# Recognizing an arginine-rich surface on a uracil-DNA glycosylase

A surface crowded with arginines poses an awkward chemical problem. Its charges are flexible and well hydrated, so a partner must compensate for the water it displaces while also fitting the scattered nonpolar groups between them. Here that surface belongs to a type-4 uracil-DNA glycosylase from Xanthomonadales, and the partner is a helical minibinder of 90 residues.

Target sequence: MPRKDDPERVEQAPRLARPVDEVPQGSLSALRREAAGCRRCPLWRPATQTVFGAGPARAQVLLVGEQPGDREDLEGKPFVGPAGQLLRKALVEAGLAPQSLYLTNTVKHFKFQPRGKRRLHQRANAAEQAACRPWLAAELDRINPDIVVALGAMAAQTLFGPGFRLTHQRGQWQRLGPHTQALATWHPSAILRMRSPEREAAYAQLLADLRRLHDPPAG

Starting binder: MIRRLTARQREAYRRLMDYARRLKDPELGDDIEETKDSVLDGNEEALEELDELFFVVIEEYSEAEEEDAVYDIRDLSAEILDSLADAFQQ

Predicted structure:
Amino acid sequence: MPRKDDPERVEQAPRLARPVDEVPQGSLSALRREAAGCRRCPLWRPATQTVFGAGPARAQVLLVGEQPGDREDLEGKPFVGPAGQLLRKALVEAGLAPQSLYLTNTVKHFKFQPRGKRRLHQRANAAEQAACRPWLAAELDRINPDIVVALGAMAAQTLFGPGFRLTHQRGQWQRLGPHTQALATWHPSAILRMRSPEREAAYAQLLADLRRLHDPPAG
Amino acid sequence: MIRRLTARQREAYRRLMDYARRLKDPELGDDIEETKDSVLDGNEEALEELDELFFVVIEEYSEAEEEDAVYDIRDLSAEILDSLADAFQQ
Repeated sequence: MPRKDDPERVEQAPRLARPVDEVPQGSLSALRREAAGCRRCPLWRPATQTVFGAGPARAQVLLVGEQPGDREDLEGKPFVGPAGQLLRKALVEAGLAPQSLYLTNTVKHFKFQPRGKRRLHQRANAAEQAACRPWLAAELDRINPDIVVALGAMAAQTLFGPGFRLTHQRGQWQRLGPHTQALATWHPSAILRMRSPEREAAYAQLLADLRRLHDPPAG
Repeated sequence: MIRRLTARQREAYRRLMDYARRLKDPELGDDIEETKDSVLDGNEEALEELDELFFVVIEEYSEAEEEDAVYDIRDLSAEILDSLADAFQQ
């Protein structure tokens, strides 16, 4: 396979199955600065800040989650709350170094309903997801990873199309481009919401899926 | 239209509130109680809010790595939420 910085490979970066408008261009740090001022959907108003992806610009593995939570919104970093903690535990257990991965979300702003001093999480709707999608496309284009992991149905459908069914297709390799392989697995927050014994089974499935990253299909 | 919690559900709620009151956020228990009362008064929209408040409790114990508590709280919250949701569908 061509190397990551091979000009031919750069032109063949992975693309989202869901349509996007014009994809922002620039270095990763320029994209992060532009996204910090993004007003493409209403979520910027109540949120503290944009939570852009984080990790090495040349990461071989990119993980895509759903959207920031309360902790991520306050800290400006993805996957720093309880779901992120569970994910990091699973990554380490699977023999992956979290600091070597690029972590991001489909949506870059926390959506919530106020409840006193508390901010209760809400799922981004289709329009909010569509408006934010160009940033994920830009991250994929710029990082051009070897492997993409979709965490949860929202990320998986963005990458693989609206017909993707997480419960049936989790853990199965998908080709996202000529040199990019992808798979979907459970979102860690979904695992936290599951009852026993389903929760334990889902965590074991997450761990097994992450272990597959050591042995991707040839191609 | 909304039924009272059964004895089993009241006990599940009491045990869940014991978990919530042990956290360093003393207002969480009050918020849960107020939202639960709103659901029992017929406010169906408060049910989703109650679910999210229960999830806050789950997240706190998960972050503290109290695995047994996480499992117990999820089961307790499911008992309460399923019953309340069913009452709105009747």

All structures and binding effects described here are computed rather than measured. Each variant adds one binder mutation to the incumbent, the best design so far, and only an improvement is carried forward.

## F55L

F55, in binder helix 3, rests against target L192 and R193. Relative to the starting design, F55L weakens the predicted interaction. The leucine cannot be placed reliably, so lost packing surface is only a plausible explanation.

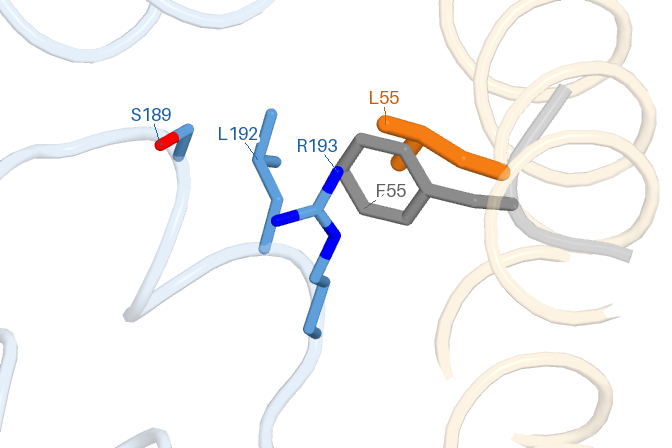
F55L beside target S189, L192 and R193, with the old side chain gray, the new one orange and target residues blue. Here and below, any dashes link polar atoms that lie close in one sampled model; only those that persist from model to model count as bonds in the text.

## A78K

A78, in binder helix 4, touches target R195. The A78K variant is predicted to bind less strongly than the incumbent. The lysine's position is uncertain, but a long cation may suit the neighboring arginine poorly in both size and charge.

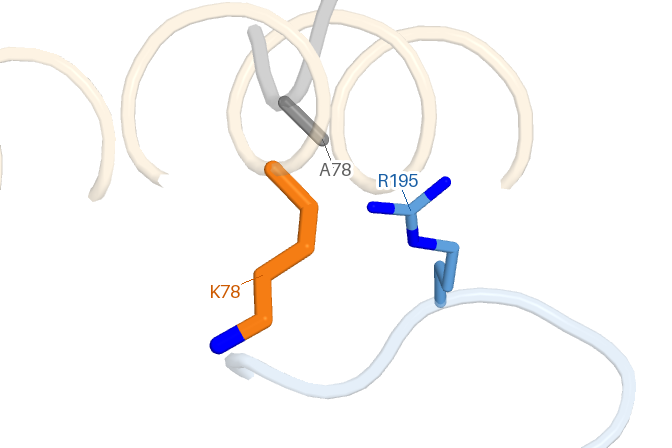
A78K with target R195.

## R74Q

Binder R74, also in helix 4, lies along target R193, M194 and R195 and hydrogen-bonds to the R193 backbone. Following R74Q, the binder is expected to bind more tightly, and it becomes the incumbent.

Glutamine contacts target L192 and R199, hydrogen-bonding to R199 and to the L192 backbone. Elsewhere, binder D51 and E60 gain salt bridges to target R193 and R118 respectively, while binder Y71 loses target E200. The likely benefit is hydrogen bonding without a positive charge among arginines.

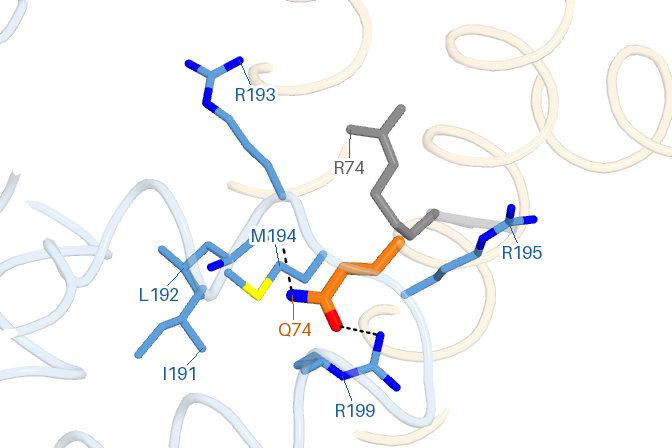
R74Q amid target I191 through R195 and R199.

## F55V

F55V puts a short, branched side chain where phenylalanine meets target L192 and R193. In the predictions, this form performs worse than the incumbent. No dependable geometry emerges for valine, which may be too short to span that patch.

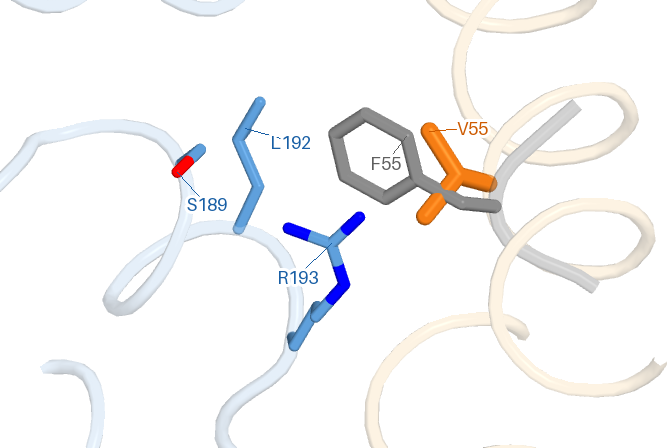
F55V with target S189, L192 and R193.

## E27L

E27, in binder helix 2, only grazes target K117. Compared with the incumbent, the binder carrying E27L shows essentially no change in predicted affinity. Leucine finds no lasting partner, suggesting that this peripheral position contributes little with either side chain.

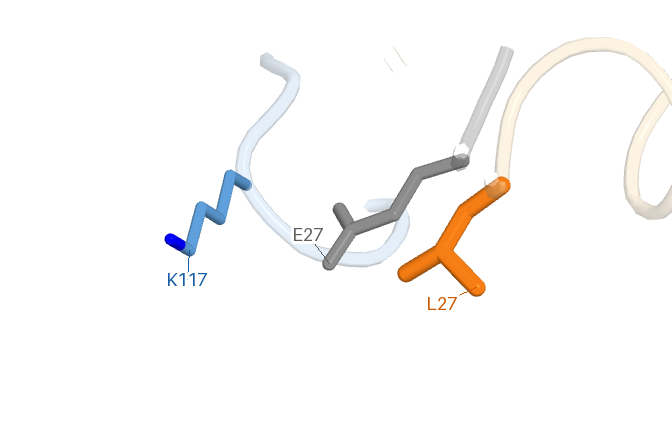
E27L with target K117.

## A7P

A7, in binder helix 1, makes no persistent contact with the target. Modeling suggests that the binder retains its affinity upon A7P. Proline likewise stays out of the interface, which probably explains the indifference.

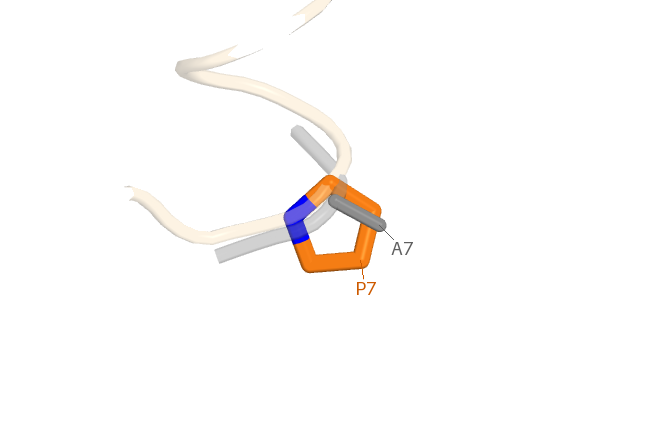
A7P, with no target residue near enough to draw.

## D31F

In the incumbent, D31 of helix 2 engages target R115 through a salt bridge and a backbone hydrogen bond. D31F makes the predicted interaction much stronger, and it joins R74Q in the incumbent.

Phenylalanine lies against target R115 and G116. An aromatic ring can cover both an arginine side chain and the exposed backbone at a glycine, without the cost of dehydrating a carboxylate. Binder E34 and E49 still pair with R115, so the aspartate's charge may be redundant. Contacts also shift elsewhere, including the loss of a salt bridge from binder E79 to target R195.

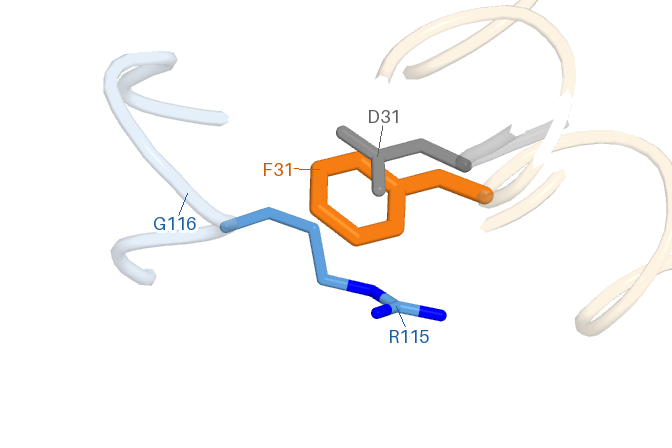
D31F with target R115 and G116.

## E79R

E79, in binder helix 4, now makes only marginal contact with target R195. The E79R variant is predicted to bind far less strongly than the incumbent. The new arginine sits against R195, making repulsion between like charges the probable cause.

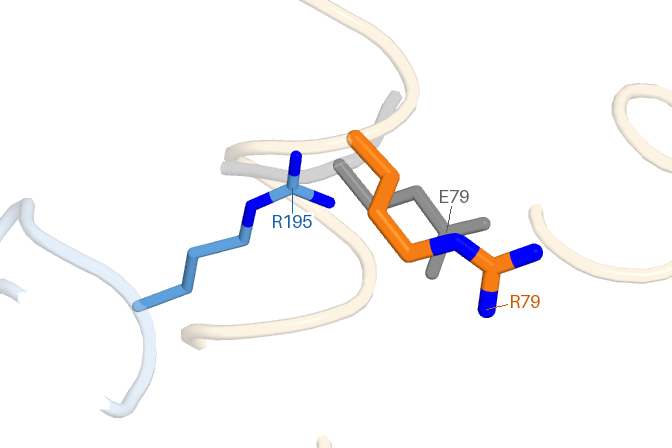
E79R with target R195.

## L53M

L53, in binder helix 3, makes a nonpolar contact with target L120. Following L53M, the binder is expected to bind much less tightly.

Methionine reaches target R118 as well as L120, and binder E27 gains contacts with target G116 and K117. However, binder F31 loses target G116, and binder T35 loses its hydrogen bond to target R115. The longer side chain may disturb a fit that the added contacts cannot replace.

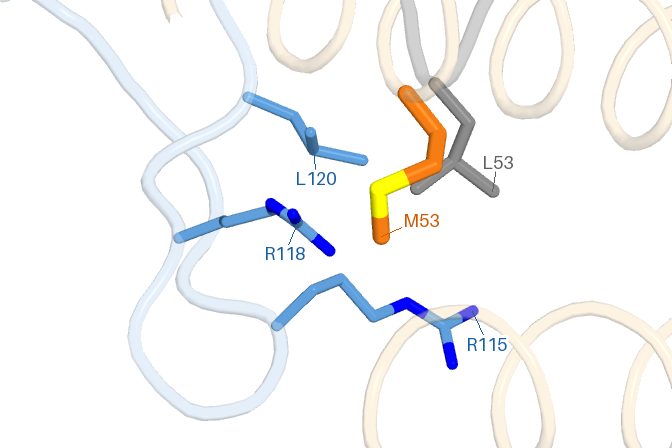
L53M with target R115, R118 and L120.

## D25Y

D25, in a binder loop, forms a salt bridge with target R118. The D25Y form performs far worse than the incumbent in the predictions. Tyrosine still touches R118 but cannot balance its charge, which suggests that the ion pair is what matters here.

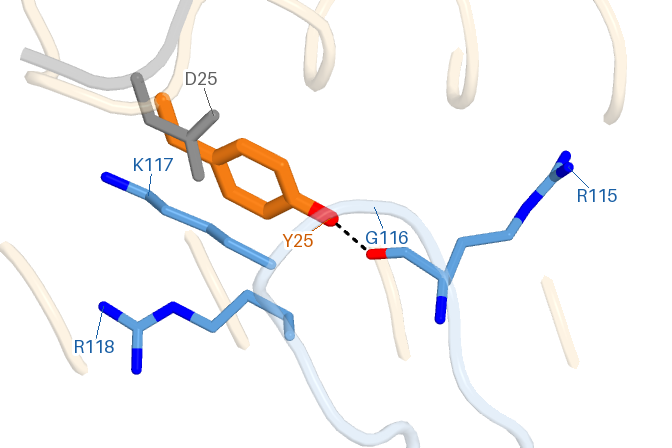
D25Y with target R115 through R118.

## S62V

S62, in binder helix 3, touches target P82. Compared with the incumbent, the binder carrying S62V shows a gain in predicted affinity, and the mutation is kept alongside R74Q and D31F.

Valine maintains the P82 contact and adds a backbone hydrogen bond to target Q85. Binder E63 now packs against target R71 and P82, and binder E67 pairs with target K89, although a few contacts elsewhere lapse. A nonpolar side chain probably suits the proline ring better than a hydroxyl does.

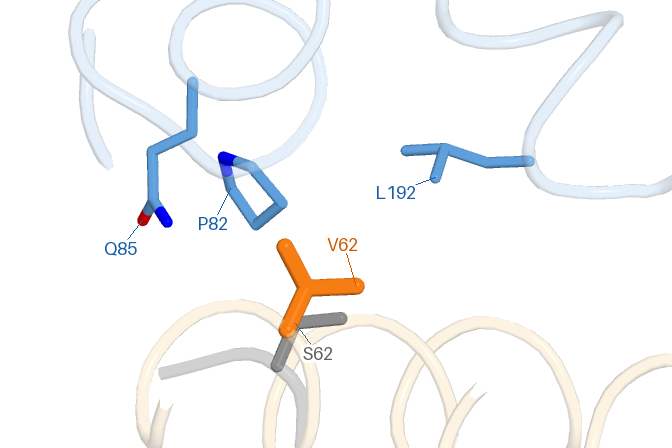
S62V with target P82, Q85 and L192.

## Q74R

Binder Q74 hydrogen-bonds to target R199 and the backbone of target L192. Modeling suggests that Q74R, which restores the starting residue, causes a large loss of affinity. Arginine bonds to the backbones of target I191, L192 and M194, but brings its charge close to R199. Repulsion apparently outweighs the added hydrogen bonds.

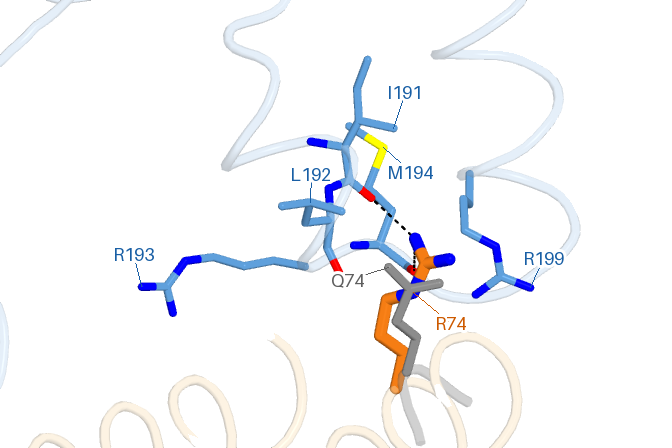
Q74R amid target I191 through M194 and R199.

## Q74V

Q74V replaces the same glutamine, a partner of target L192 and R199, with a hydrocarbon side chain. Relative to the incumbent, it weakens the predicted interaction. Valine touches target L192, R193 and R199 without hydrogen bonding, and binder V62 loses its bond to target Q85. Neutrality alone thus seems insufficient to match glutamine.

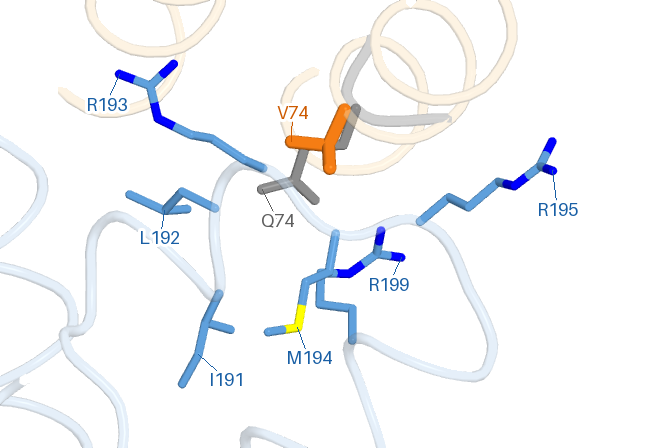
Q74V amid target I191 through R195 and R199.

## V56I

V56, in binder helix 3, leans on target R118. The V56I variant is predicted to bind about as strongly as the incumbent. Isoleucine also reaches target L120, but the extra contact brings no evident benefit.

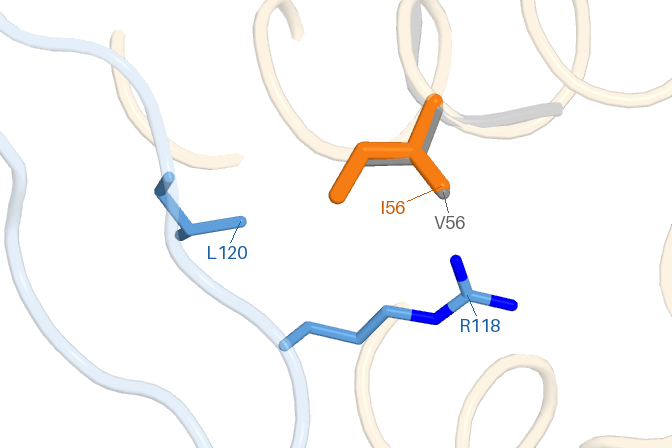
V56I with target R118 and L120.

## F55S

In the incumbent, F55 covers target S189, L192 and R193. Following F55S, the binder is expected to bind less tightly. Serine merely brushes R193. Together with the leucine and valine variants, this suggests that the patch calls for a broad side chain, perhaps specifically an aromatic one.

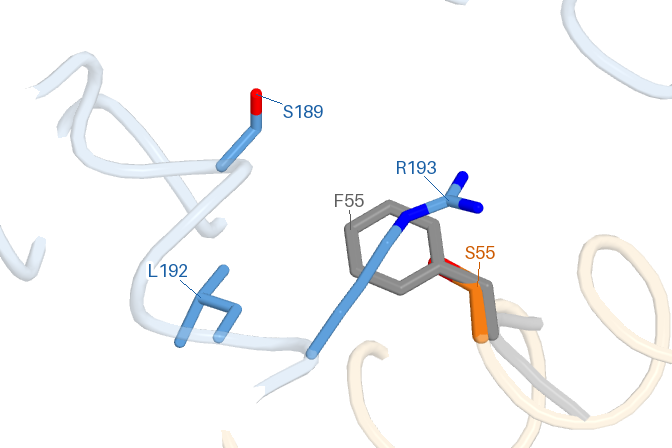
F55S with target S189, L192 and R193.

## V56Q

V56Q introduces an amide where the binder's valine touches target R118. In the predictions, this form performs on a par with the incumbent, so valine stays. Glutamine hydrogen-bonds to target R118 and the R119 backbone, while binder E49 and E52 lose packing against target R115 and L120 respectively. The gains and losses may cancel.

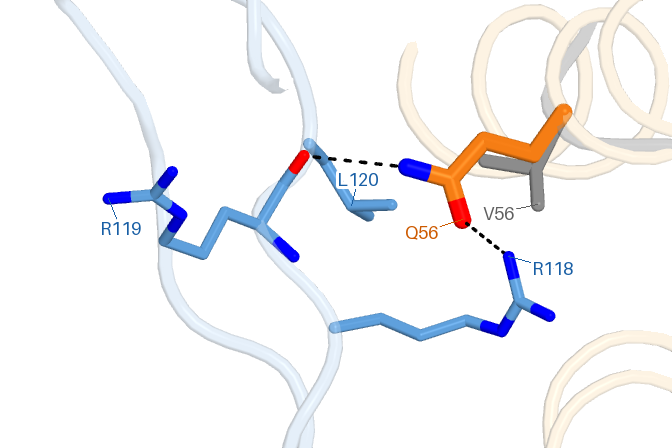
V56Q with target R118, R119 and L120.

## The design carrying D31F, S62V and R74Q

The best design overall combines these three mutations. It is predicted to bind far better than the starting binder, with a confidently modeled interface.

Final binder: MIRRLTARQREAYRRLMDYARRLKDPELGDFIEETKDSVLDGNEEALEELDELFFVVIEEYVEAEEEDAVYDIQDLSAEILDSLADAFQQ

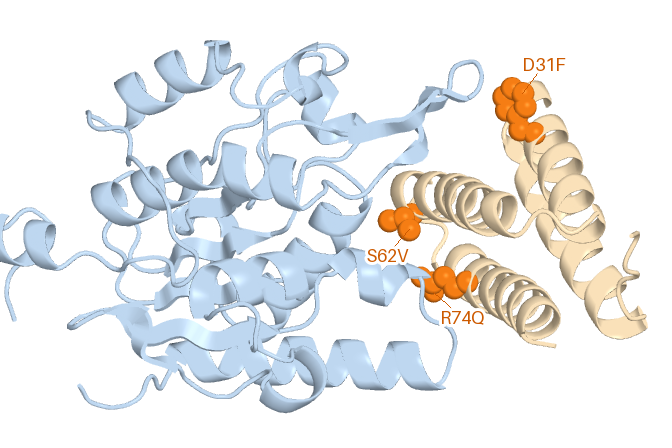
The final complex, with the target pale blue, the binder pale orange and the side chains from D31F, S62V and R74Q as orange spheres.

## What this target wants from a binder

The predictions favor an acidic face with well-placed uncharged side chains. Binder D25 and E60 pair with target R118, E34 and E49 with target R115, and D51 and E52 with target R193. Binder E63, E67, D75 and D82 extend this network, though of all these acids only D25 is tested by mutation.

Within that face, the predictions prefer phenylalanine at binder position 31 against target R115 and G116, and at 55 against target L192 and R193. They favor leucine at 53, the small nonpolar valine at 62, and a neutral, hydrogen-bonding amide at 74. Binder positions 7, 27 and 56 tolerate the mutations tried. The changes they disfavor are positive charge at 74, 78 or 79, valine at 74, a smaller side chain at 55, methionine at 53, and tyrosine in place of the acid at 25.